# Fitting a helical minibinder to ribonuclease VapC

Alanine and leucine offer a binder little to hydrogen-bond with, while arginine, lysine and aspartate are costly to bury without a polar partner. This site on ribonuclease VapC from Bacillota mixes both kinds of surface, and a 70-residue minibinder has to reckon with the two at once.

Target sequence: MKREAWLVDTSVITYARGKDHPYKAACARILLEIAGGFFAREHGVPVVDTEVFQEILYRYGMEQKWETAVAVCQDLLAIGLRVLAVGRPEVETMIDLAEKYGRRGVRPRDLVHAAVMVRNGIRRIITADTHFDLIEEVERIDPLSFPAKGMEI

Starting binder: VDYKKMNAKQLLKAAQELSAELKKSDPKVAGFAKHFAEQVYRENSNEEETAKILLLIVRFIVAVIEEYRQ

This is the structural model for those sequences.
Amino acid sequence: MKREAWLVDTSVITYARGKDHPYKAACARILLEIAGGFFAREHGVPVVDTEVFQEILYRYGMEQKWETAVAVCQDLLAIGLRVLAVGRPEVETMIDLAEKYGRRGVRPRDLVHAAVMVRNGIRRIITADTHFDLIEEVERIDPLSFPAKGMEI
Amino acid sequence: VDYKKMNAKQLLKAAQELSAELKKSDPKVAGFAKHFAEQVYRENSNEEETAKILLLIVRFIVAVIEEYRQ
Repeated sequence: MKREAWLVDTSVITYARGKDHPYKAACARILLEIAGGFFAREHGVPVVDTEVFQEILYRYGMEQKWETAVAVCQDLLAIGLRVLAVGRPEVETMIDLAEKYGRRGVRPRDLVHAAVMVRNGIRRIITADTHFDLIEEVERIDPLSFPAKGMEI
Repeated sequence: VDYKKMNAKQLLKAAQELSAELKKSDPKVAGFAKHFAEQVYRENSNEEETAKILLLIVRFIVAVIEEYRQ
């Protein structure tokens, strides 16, 4: 059976590595399961898009934490996450989705991730951001609802 | 070893030592785990929450090491 791809949103990474928050432990577990190969065995192929990296650089860079920004990005590349591009086909899809969902309060960032998902046939996104619930083409998986079975050995 | 009884400082040290062992088999994952543990310890002030996350990291490293021993 073909394994499905799962988009991992920036919020998973930033909650895992940020200050205390109810999402921190759940997101940390997900990120660790990805790094160790357990996620791939239990669920499917974890992916990010290039927008995730731009958001990490922005978040930490705006706080002048450039060493942190670079280290977090390098860690993500080191654990072998597949990085999906945002090219012209994604831009065309993004514009179509903006026409369909923009008036519902979907943010431009959400449209980037959704466009990548549509263009790559990816249905599921792990994210704390409930704006994705407004986009019919994708299914949001709340990090708090994500099963913890992947590290049982 | 009963990692659940360790405080955050002890768990950080355990993570660092286990990461050094894992580095022999998987230097990329070892580096990621060590860096994550050090960041968690450095950036959290709540002892109990820090220990909780570090315990998760320690258990992760052990699980990965055990995968390579198969």

Every structure and binding outcome here is computed, not measured. Each variant is built on and compared with the baseline, the best design so far. The first baseline is the starting binder, which the model cannot place on the target with confidence.

## H35S

The first mutation trades a histidine ring in the binder's helix 2 for a small hydroxyl side chain. With no dependable starting pose, H35 has no known partners.

The prediction is essentially unchanged. The binder's placement remains uncertain, and the mutation is not kept.

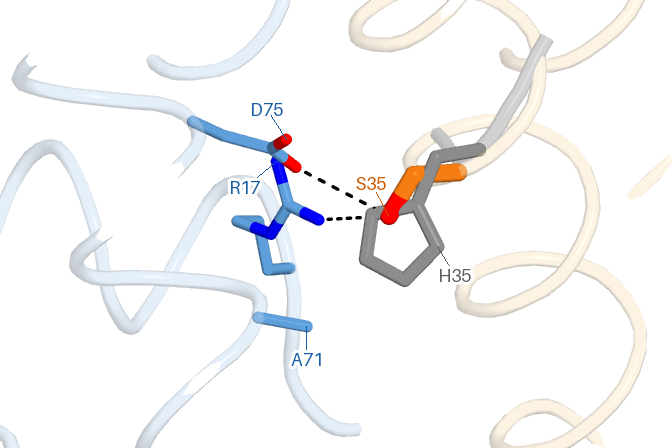
H35S near the target's R17, A71 and D75, with the old side chain in gray, the new one in orange and target residues in blue. The close-ups each come from a single predicted structure, whose polar contacts are dashed; only those that persist from model to model count as bonds in the text.

## E49N/I53W/F60S/A63I

These mutations in the binder's helix 3 remove a charge, enlarge two hydrophobic side chains and replace a phenylalanine with serine. None of the old residues has assignable contacts.

The variant comes out behind in the prediction and is dropped. It too lacks a reliable pose, so contacts cannot explain the loss.

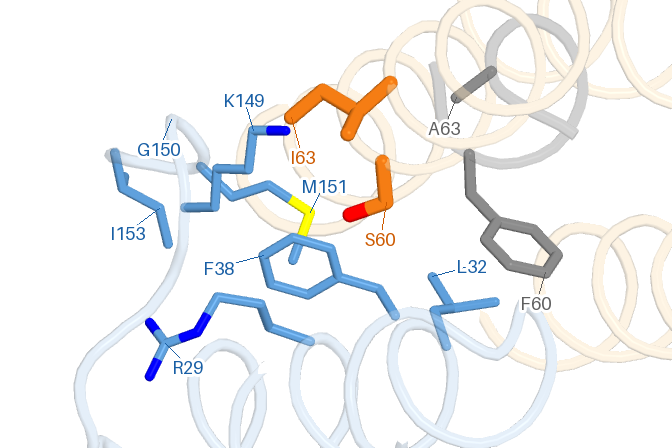
F60S and A63I with target residues including R29, L32, F38 and M151.

## F32R/K52L/F60I/V64Y

Here the binder gives up two phenylalanines, one of them for a charged arginine, while a lysine becomes leucine and a valine becomes tyrosine. The old residues' partners are again unknown.

Predicted affinity is lower, and the baseline stays. Losing aromatic surface could matter, but four changes and an unsettled pose leave that a guess.

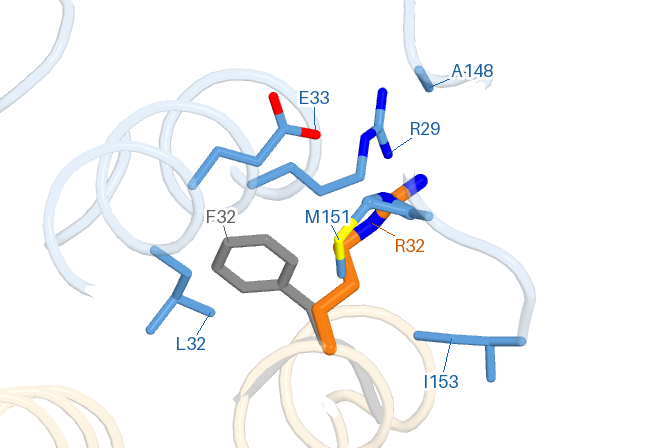
F32R near the target's R29, L32 and E33, with the old binder laid onto the new pose.

## F60L

The binder's F60, still without defined contacts, now changes alone to a smaller hydrophobic residue.

The swap is predicted to be tolerated, though it brings no gain and is not kept. A tie between two designs with uncertain poses says little about what this position needs.

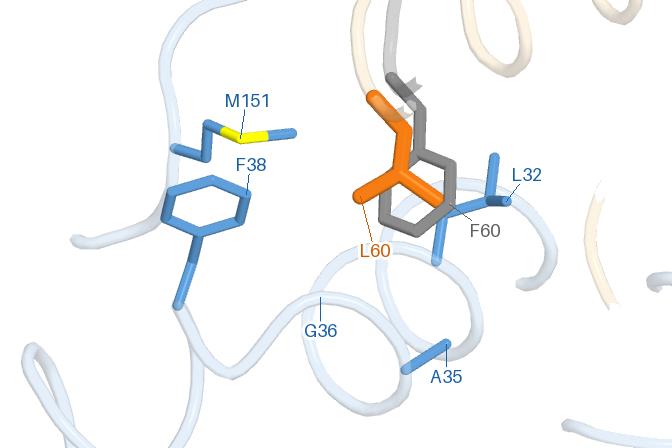
F60L with the target's L32, A35, G36, F38 and M151.

## A30G/E49G/L56I/E66K

This variant puts two glycines into the binder's helices, exchanges leucine for its isomer and reverses a charge, all at positions with no established partners.

By the model, it is about as likely to bind as the baseline. No convincing pose emerges, and the starting sequence stays in place.

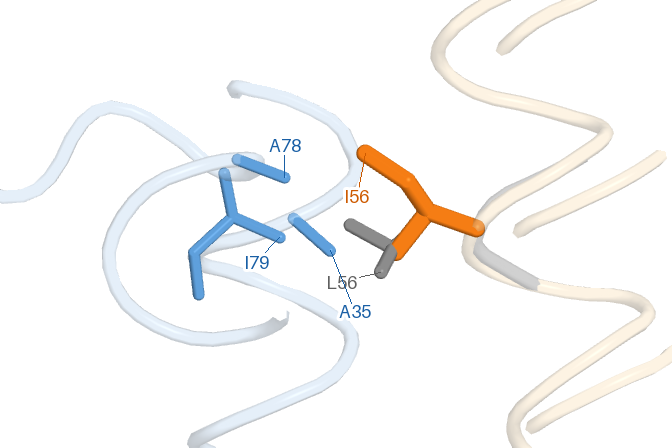
L56I near the target's A35, A78 and I79, with the old binder laid onto the new pose.

## E47D/E49Q/E67R

Three binder glutamates change, none with known contacts. The one in the loop before helix 3 is shortened, and the two in that helix become neutral and positive.

The variant comes out far ahead in the prediction and becomes the baseline, now with a confident pose. The binder's Q49 rests against the target's D20, while D47 makes no lasting contact. At the far end of helix 3, R67 hydrogen-bonds to the backbone of the target's G36, despite the like charge of target R41 nearby.

Removing an acid beside D20 and adding a hydrogen-bond donor may both help, although variants with E49N or E49G gained nothing. No single mutation can take the credit.

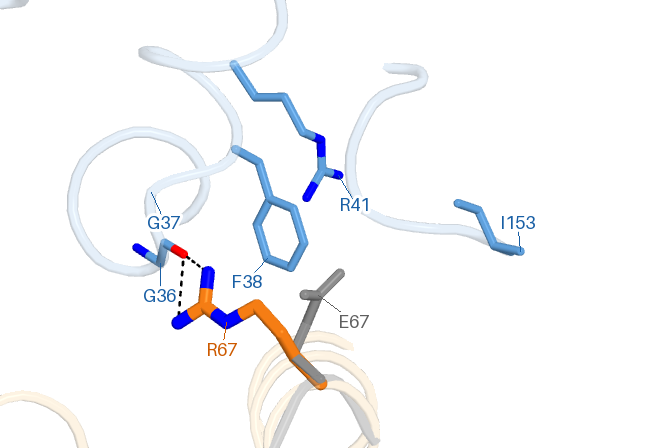
E67R with target residues including G36, F38 and R41.

## K28M/F36L/Q39H/F60W

In the new baseline, the binder's K28 touches the target's A78, and Q39 packs against and hydrogen-bonds to target R17. Binder F36 covers the target's A16, R17, A28 and L32, while F60 lies against its L32, A35, G36, F38 and M151.

Changing all four is predicted to be severely damaging, and the variant is discarded. The model can no longer place the binder reliably. Disturbing two broad hydrophobic contacts and a polar anchor together is probably too much, but their shares cannot be separated.

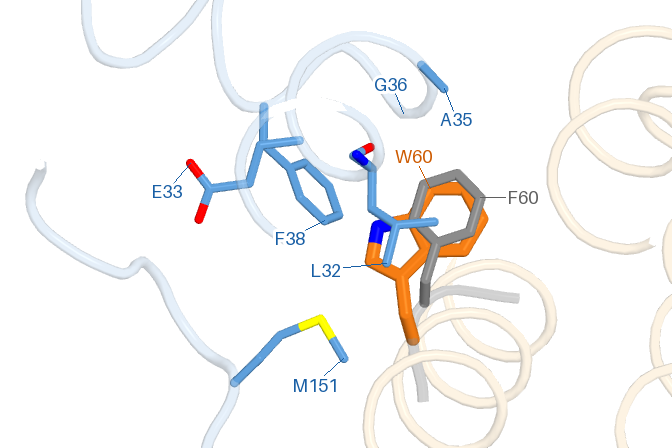
F60W among target residues including L32, A35, F38 and M151.

## F32E/Q39R/Q49N

The binder's F32 sits on the target's L31, L32, A35, D75 and I79. Binder Q39 holds target R17, and Q49 touches target D20.

Predicted affinity falls, so the baseline stands. The binder adopts a different pose, where E32 forms a salt bridge with the target's R29, R39 meets the target's F38, and N49 has no steady partner. The original pose would plausibly put an acid on a greasy patch and one arginine against another, which may explain the move.

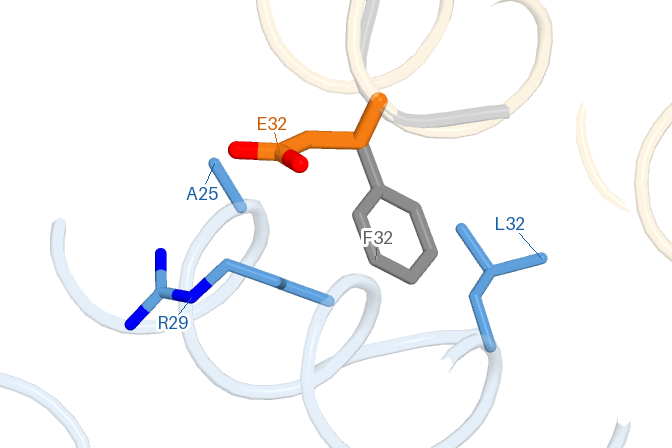
F32E with the target's A25, R29 and L32, the old binder laid onto the new pose.

## H35Y

The binder's H35 hydrogen-bonds to the target's D75. Tyrosine can also donate a hydrogen bond, from the end of a longer side chain.

This variant is far less likely to bind, by the model, and is rejected. One mutation is enough to erase the confident pose, which suggests that the space beside D75 cannot accommodate the larger ring.

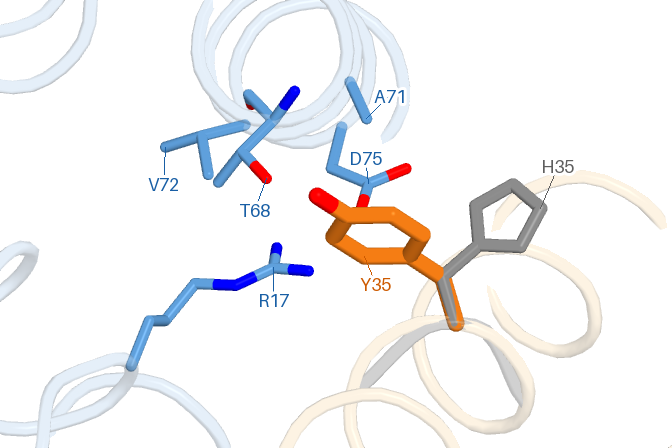
H35Y near the target's R17, A71 and D75, with the variant laid onto the earlier design's pose.

## L56R

The binder's L56, in helix 3, packs against the target's A28, R29, L32 and M151. The mutation puts a positive charge among them.

The change is predicted to be damaging and is not kept. R56 still touches the target's R29 and L32, but brings its charge close to that of R29. Binder F60 and V64 both lose the target's F38, and new contacts from binder F36 and Q39 evidently do not compensate. Repulsion and disturbed packing are the likely costs.

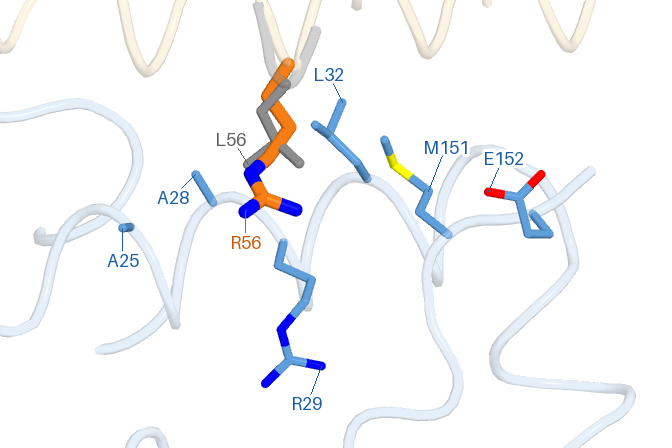
L56R with target residues including A28, R29, L32 and M151.

## Q10E/I61L/R67M/Y68K

Of these four binder residues, only R67 steadily engages the target, bonding to the backbone of its G36 and lying near its positive R41.

The set is predicted to be tolerated without improving on the baseline, which is retained. M67 packs against the target's F38, and the other three stay off the interface. New packing and relief from repulsion may offset the lost hydrogen bond, so arginine seems not to be essential here.

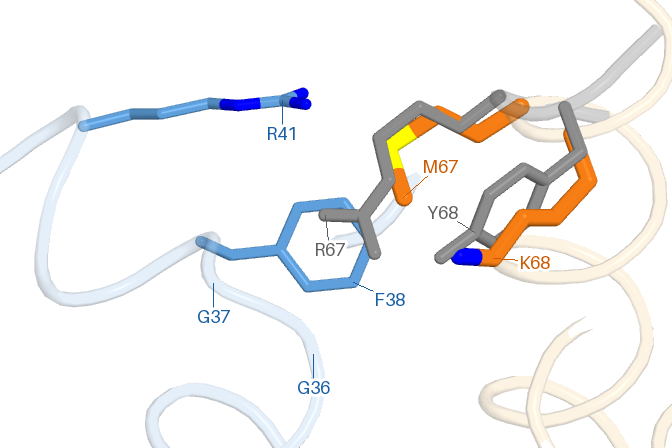
R67M and Y68K near the target's G36, G37, F38 and R41.

## K52E

The binder's K52, in helix 3, has no persistent contact with the target. This mutation reverses its charge.

Predicted affinity is higher, and K52E joins the baseline. E52 only grazes the target's A25, so direct contact hardly explains the gain. Elsewhere, binder E43 gains a hydrogen bond to target T68, and D47 settles against target D20 despite their like charges. An acid may suit the wider neighborhood, which includes the target's K24 and R29, though no salt bridge from E52 appears.

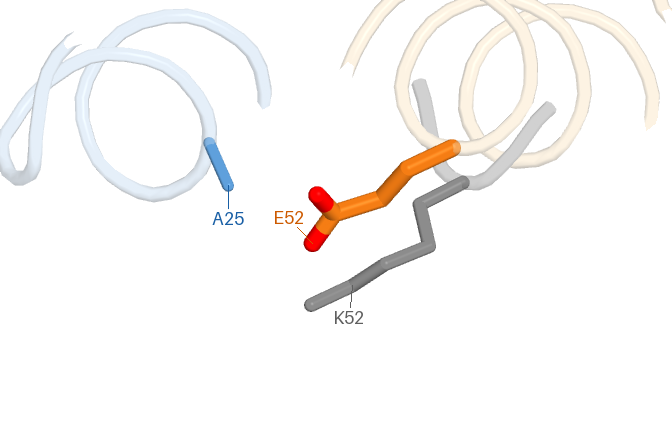
K52E beside the target's A25.

## E48P

In the binder's loop, E48 makes a backbone hydrogen bond with the target's D20 while holding a like charge near it. Proline has neither a charge nor a backbone NH.

The variant comes out level in the prediction and is not adopted. P48 just brushes D20, while binder N44 gains a bond to the backbone of target G18 and binder F36 reaches target L31. These gains and the reduced repulsion may balance the lost bond.

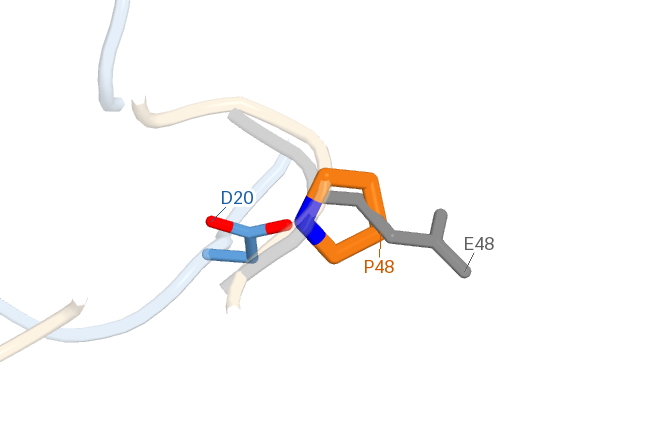
E48P beside the target's D20.

## H35S/F36M/V40E/I53V

The binder's H35 bonds to and packs against the target's D75, and F36 covers the target's A16, R17, A28 and L32. Binder V40 has no steady partner, while I53 touches the target's K24, A25 and A28.

The combination is predicted to be advantageous, and all four mutations enter the baseline. S35 hydrogen-bonds to both R17 and D75 on the target, and E40 forms a salt bridge with target K24. M36 keeps the old contacts except A16, while V53 retains only K24.

The richer polar network is a plausible source of the gain, though no mutation is isolated here. H35S made no difference alone in the starting binder, where there may have been no stable interface for it to improve.

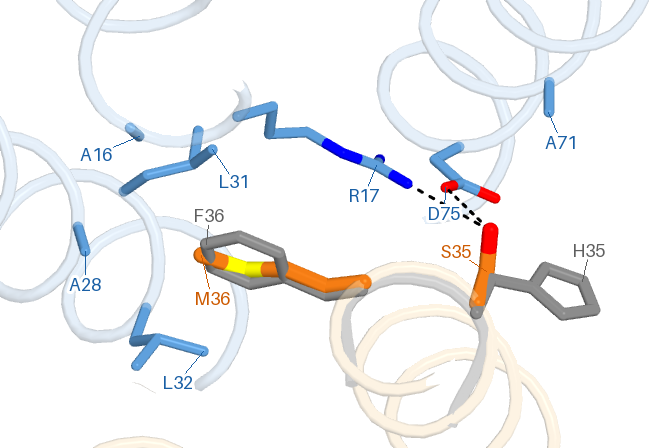
F36M and H35S with target residues including R17, A28, L32 and D75.

## F32L/Q49L/V53I

The binder's F32 now covers the target's L31, A35, D75 and I79. Binder Q49 packs against target D20 and K24 and hydrogen-bonds with D20 and H21, while V53 touches target K24.

The variant falls far behind in the prediction and is dropped. L32 on the binder reaches only D75 and I79, and L49 touches D20 without the hydrogen bonds. I53 adds target A25, but binder Q39, I57 and F60 each lose a contact. Since earlier baselines carried I53, suspicion falls more on the lost ring and the leucine placed against a polar loop.

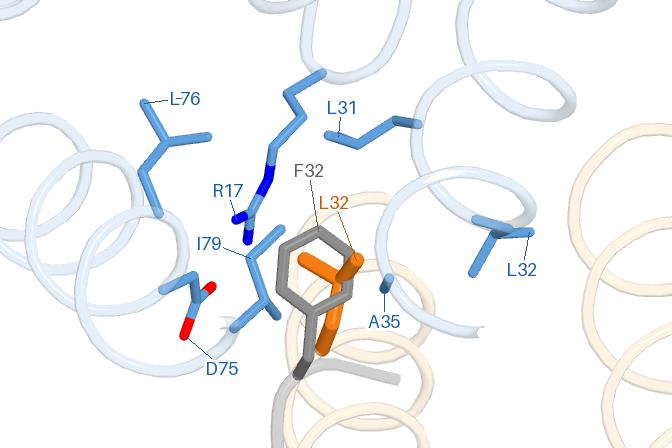
F32L among target residues including L31, A35, D75 and I79.

## E40Q/Q49M/I57W/F60L

The binder's E40 pairs with target K24, and Q49 holds the target's loop at D20 and H21. Binder I57 touches the target's L32, which F60 also covers along with A35, G36, F38 and M151.

Predicted affinity is much lower, and the baseline is unchanged. The pose shifts, with W57 and L60 both landing on the target's A28 and L32 while binder M36 loses those contacts. Q40 bonds to the backbone of target R17, binder S35 loses a bond to R17, and M49 scarcely reaches target K19. The bulky tryptophan may crowd helix 2 aside, although the lost salt bridge and smaller residue 60 could also contribute.

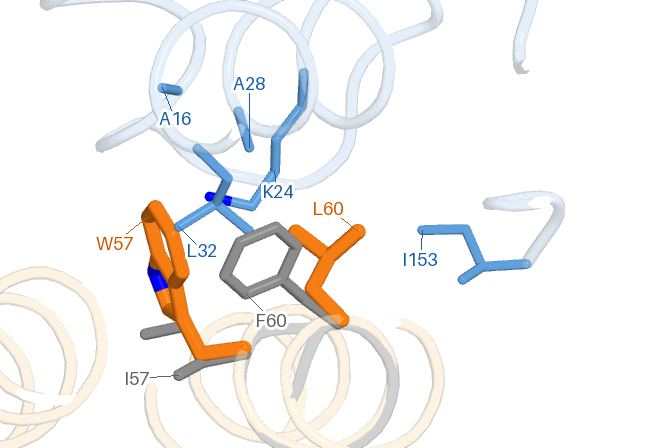
F60L and I57W near the target's K24, A28 and L32, with the old binder laid onto the new pose.

## F32I/Q49N/I57F/F60V

Both binder phenylalanines, F32 by the target's L31 and I79 and F60 by its F38, become smaller branched residues. I57, which touches target L32, gains a ring, and Q49 is shortened beside target D20.

By the model, this variant is much less likely to bind, and it is set aside. In a shifted pose, I32 contacts the target's L32, D75 and I79, F57 its K24 and A28, and V60 its A28, R29 and M151. N49 loses steady contact, and binder V64 and R67 release target F38 and G36. A ring at 57 apparently cannot stand in for those removed.

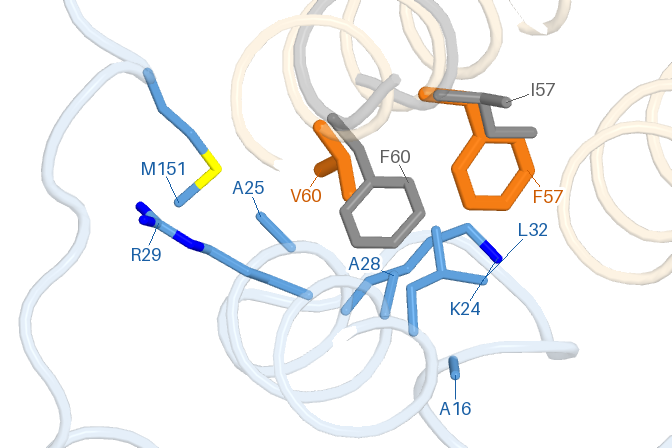
F60V and I57F near the target's K24, A28, R29 and L32, with the old binder laid onto the new pose.

## Q49G

The binder's Q49 touches the target's D20 and K24, bonds to the backbone of H21, and uses its own backbone to bond with D20. Glycine removes the side chain entirely.

The mutation is predicted to be tolerated, with no gain, so Q49 stays. G49 keeps only the backbone bond to D20, suggesting that this bond matters more than the side chain. Glutamine's absence alone is therefore unlikely to explain the earlier losses.

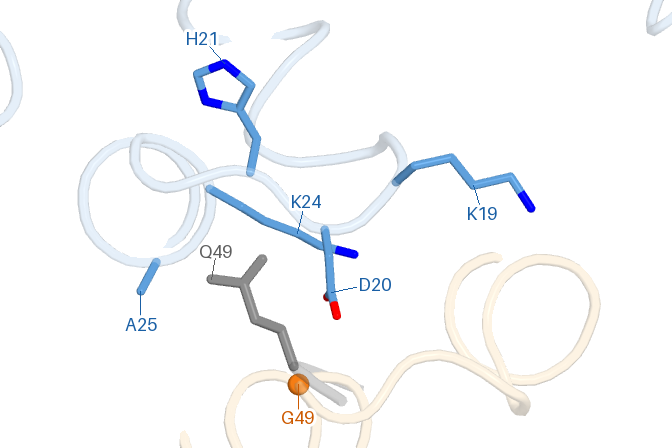
Q49G with target residues including D20, H21 and K24.

## What this target wants from a binder

The best design carries H35S/F36M/V40E/E47D/E49Q/K52E/I53V/E67R. It comes out far ahead of the start in the prediction and has a confidently modelled interface.

Final binder: VDYKKMNAKQLLKAAQELSAELKKSDPKVAGFAKSMAEQEYRENSNDEQTAEVLLLIVRFIVAVIERYRQ

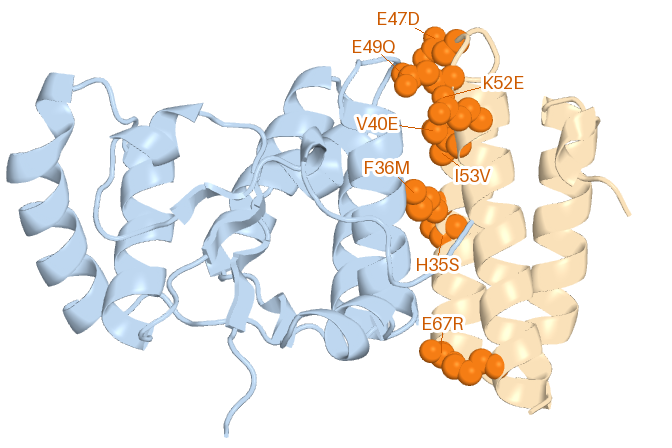
The final complex, with the target in pale blue, the binder in pale orange and side chains that differ from the start as orange spheres.

The predictions favor a hydrophobic center on the binder's helices 2 and 3. F32 covers the target's L31, A35 and I79, F60 spans its L32 to F38, and M36, V53, L56, I57 and V64 fill in around them. Every variant that replaced either phenylalanine in a confidently placed baseline did worse, though always alongside other mutations.

Around that center, the model favors matched polar groups. These are a small hydrogen-bonding residue at binder position 35 for the target's R17 and D75, glutamine at 39 for R17, and acids at 40 and 43 for K24 and K65. An acid also does better than lysine at binder position 52. The binder's backbone at 48 and 49 meets target D20, and there is some latitude in the side chains at 48, 49 and 67.

The clearest things to avoid, by the predictions, are tyrosine at binder position 35 and arginine at 56, beside the target's R29. More tentatively, they also disfavor large rings at 57 and charged or smaller replacements for the two phenylalanines.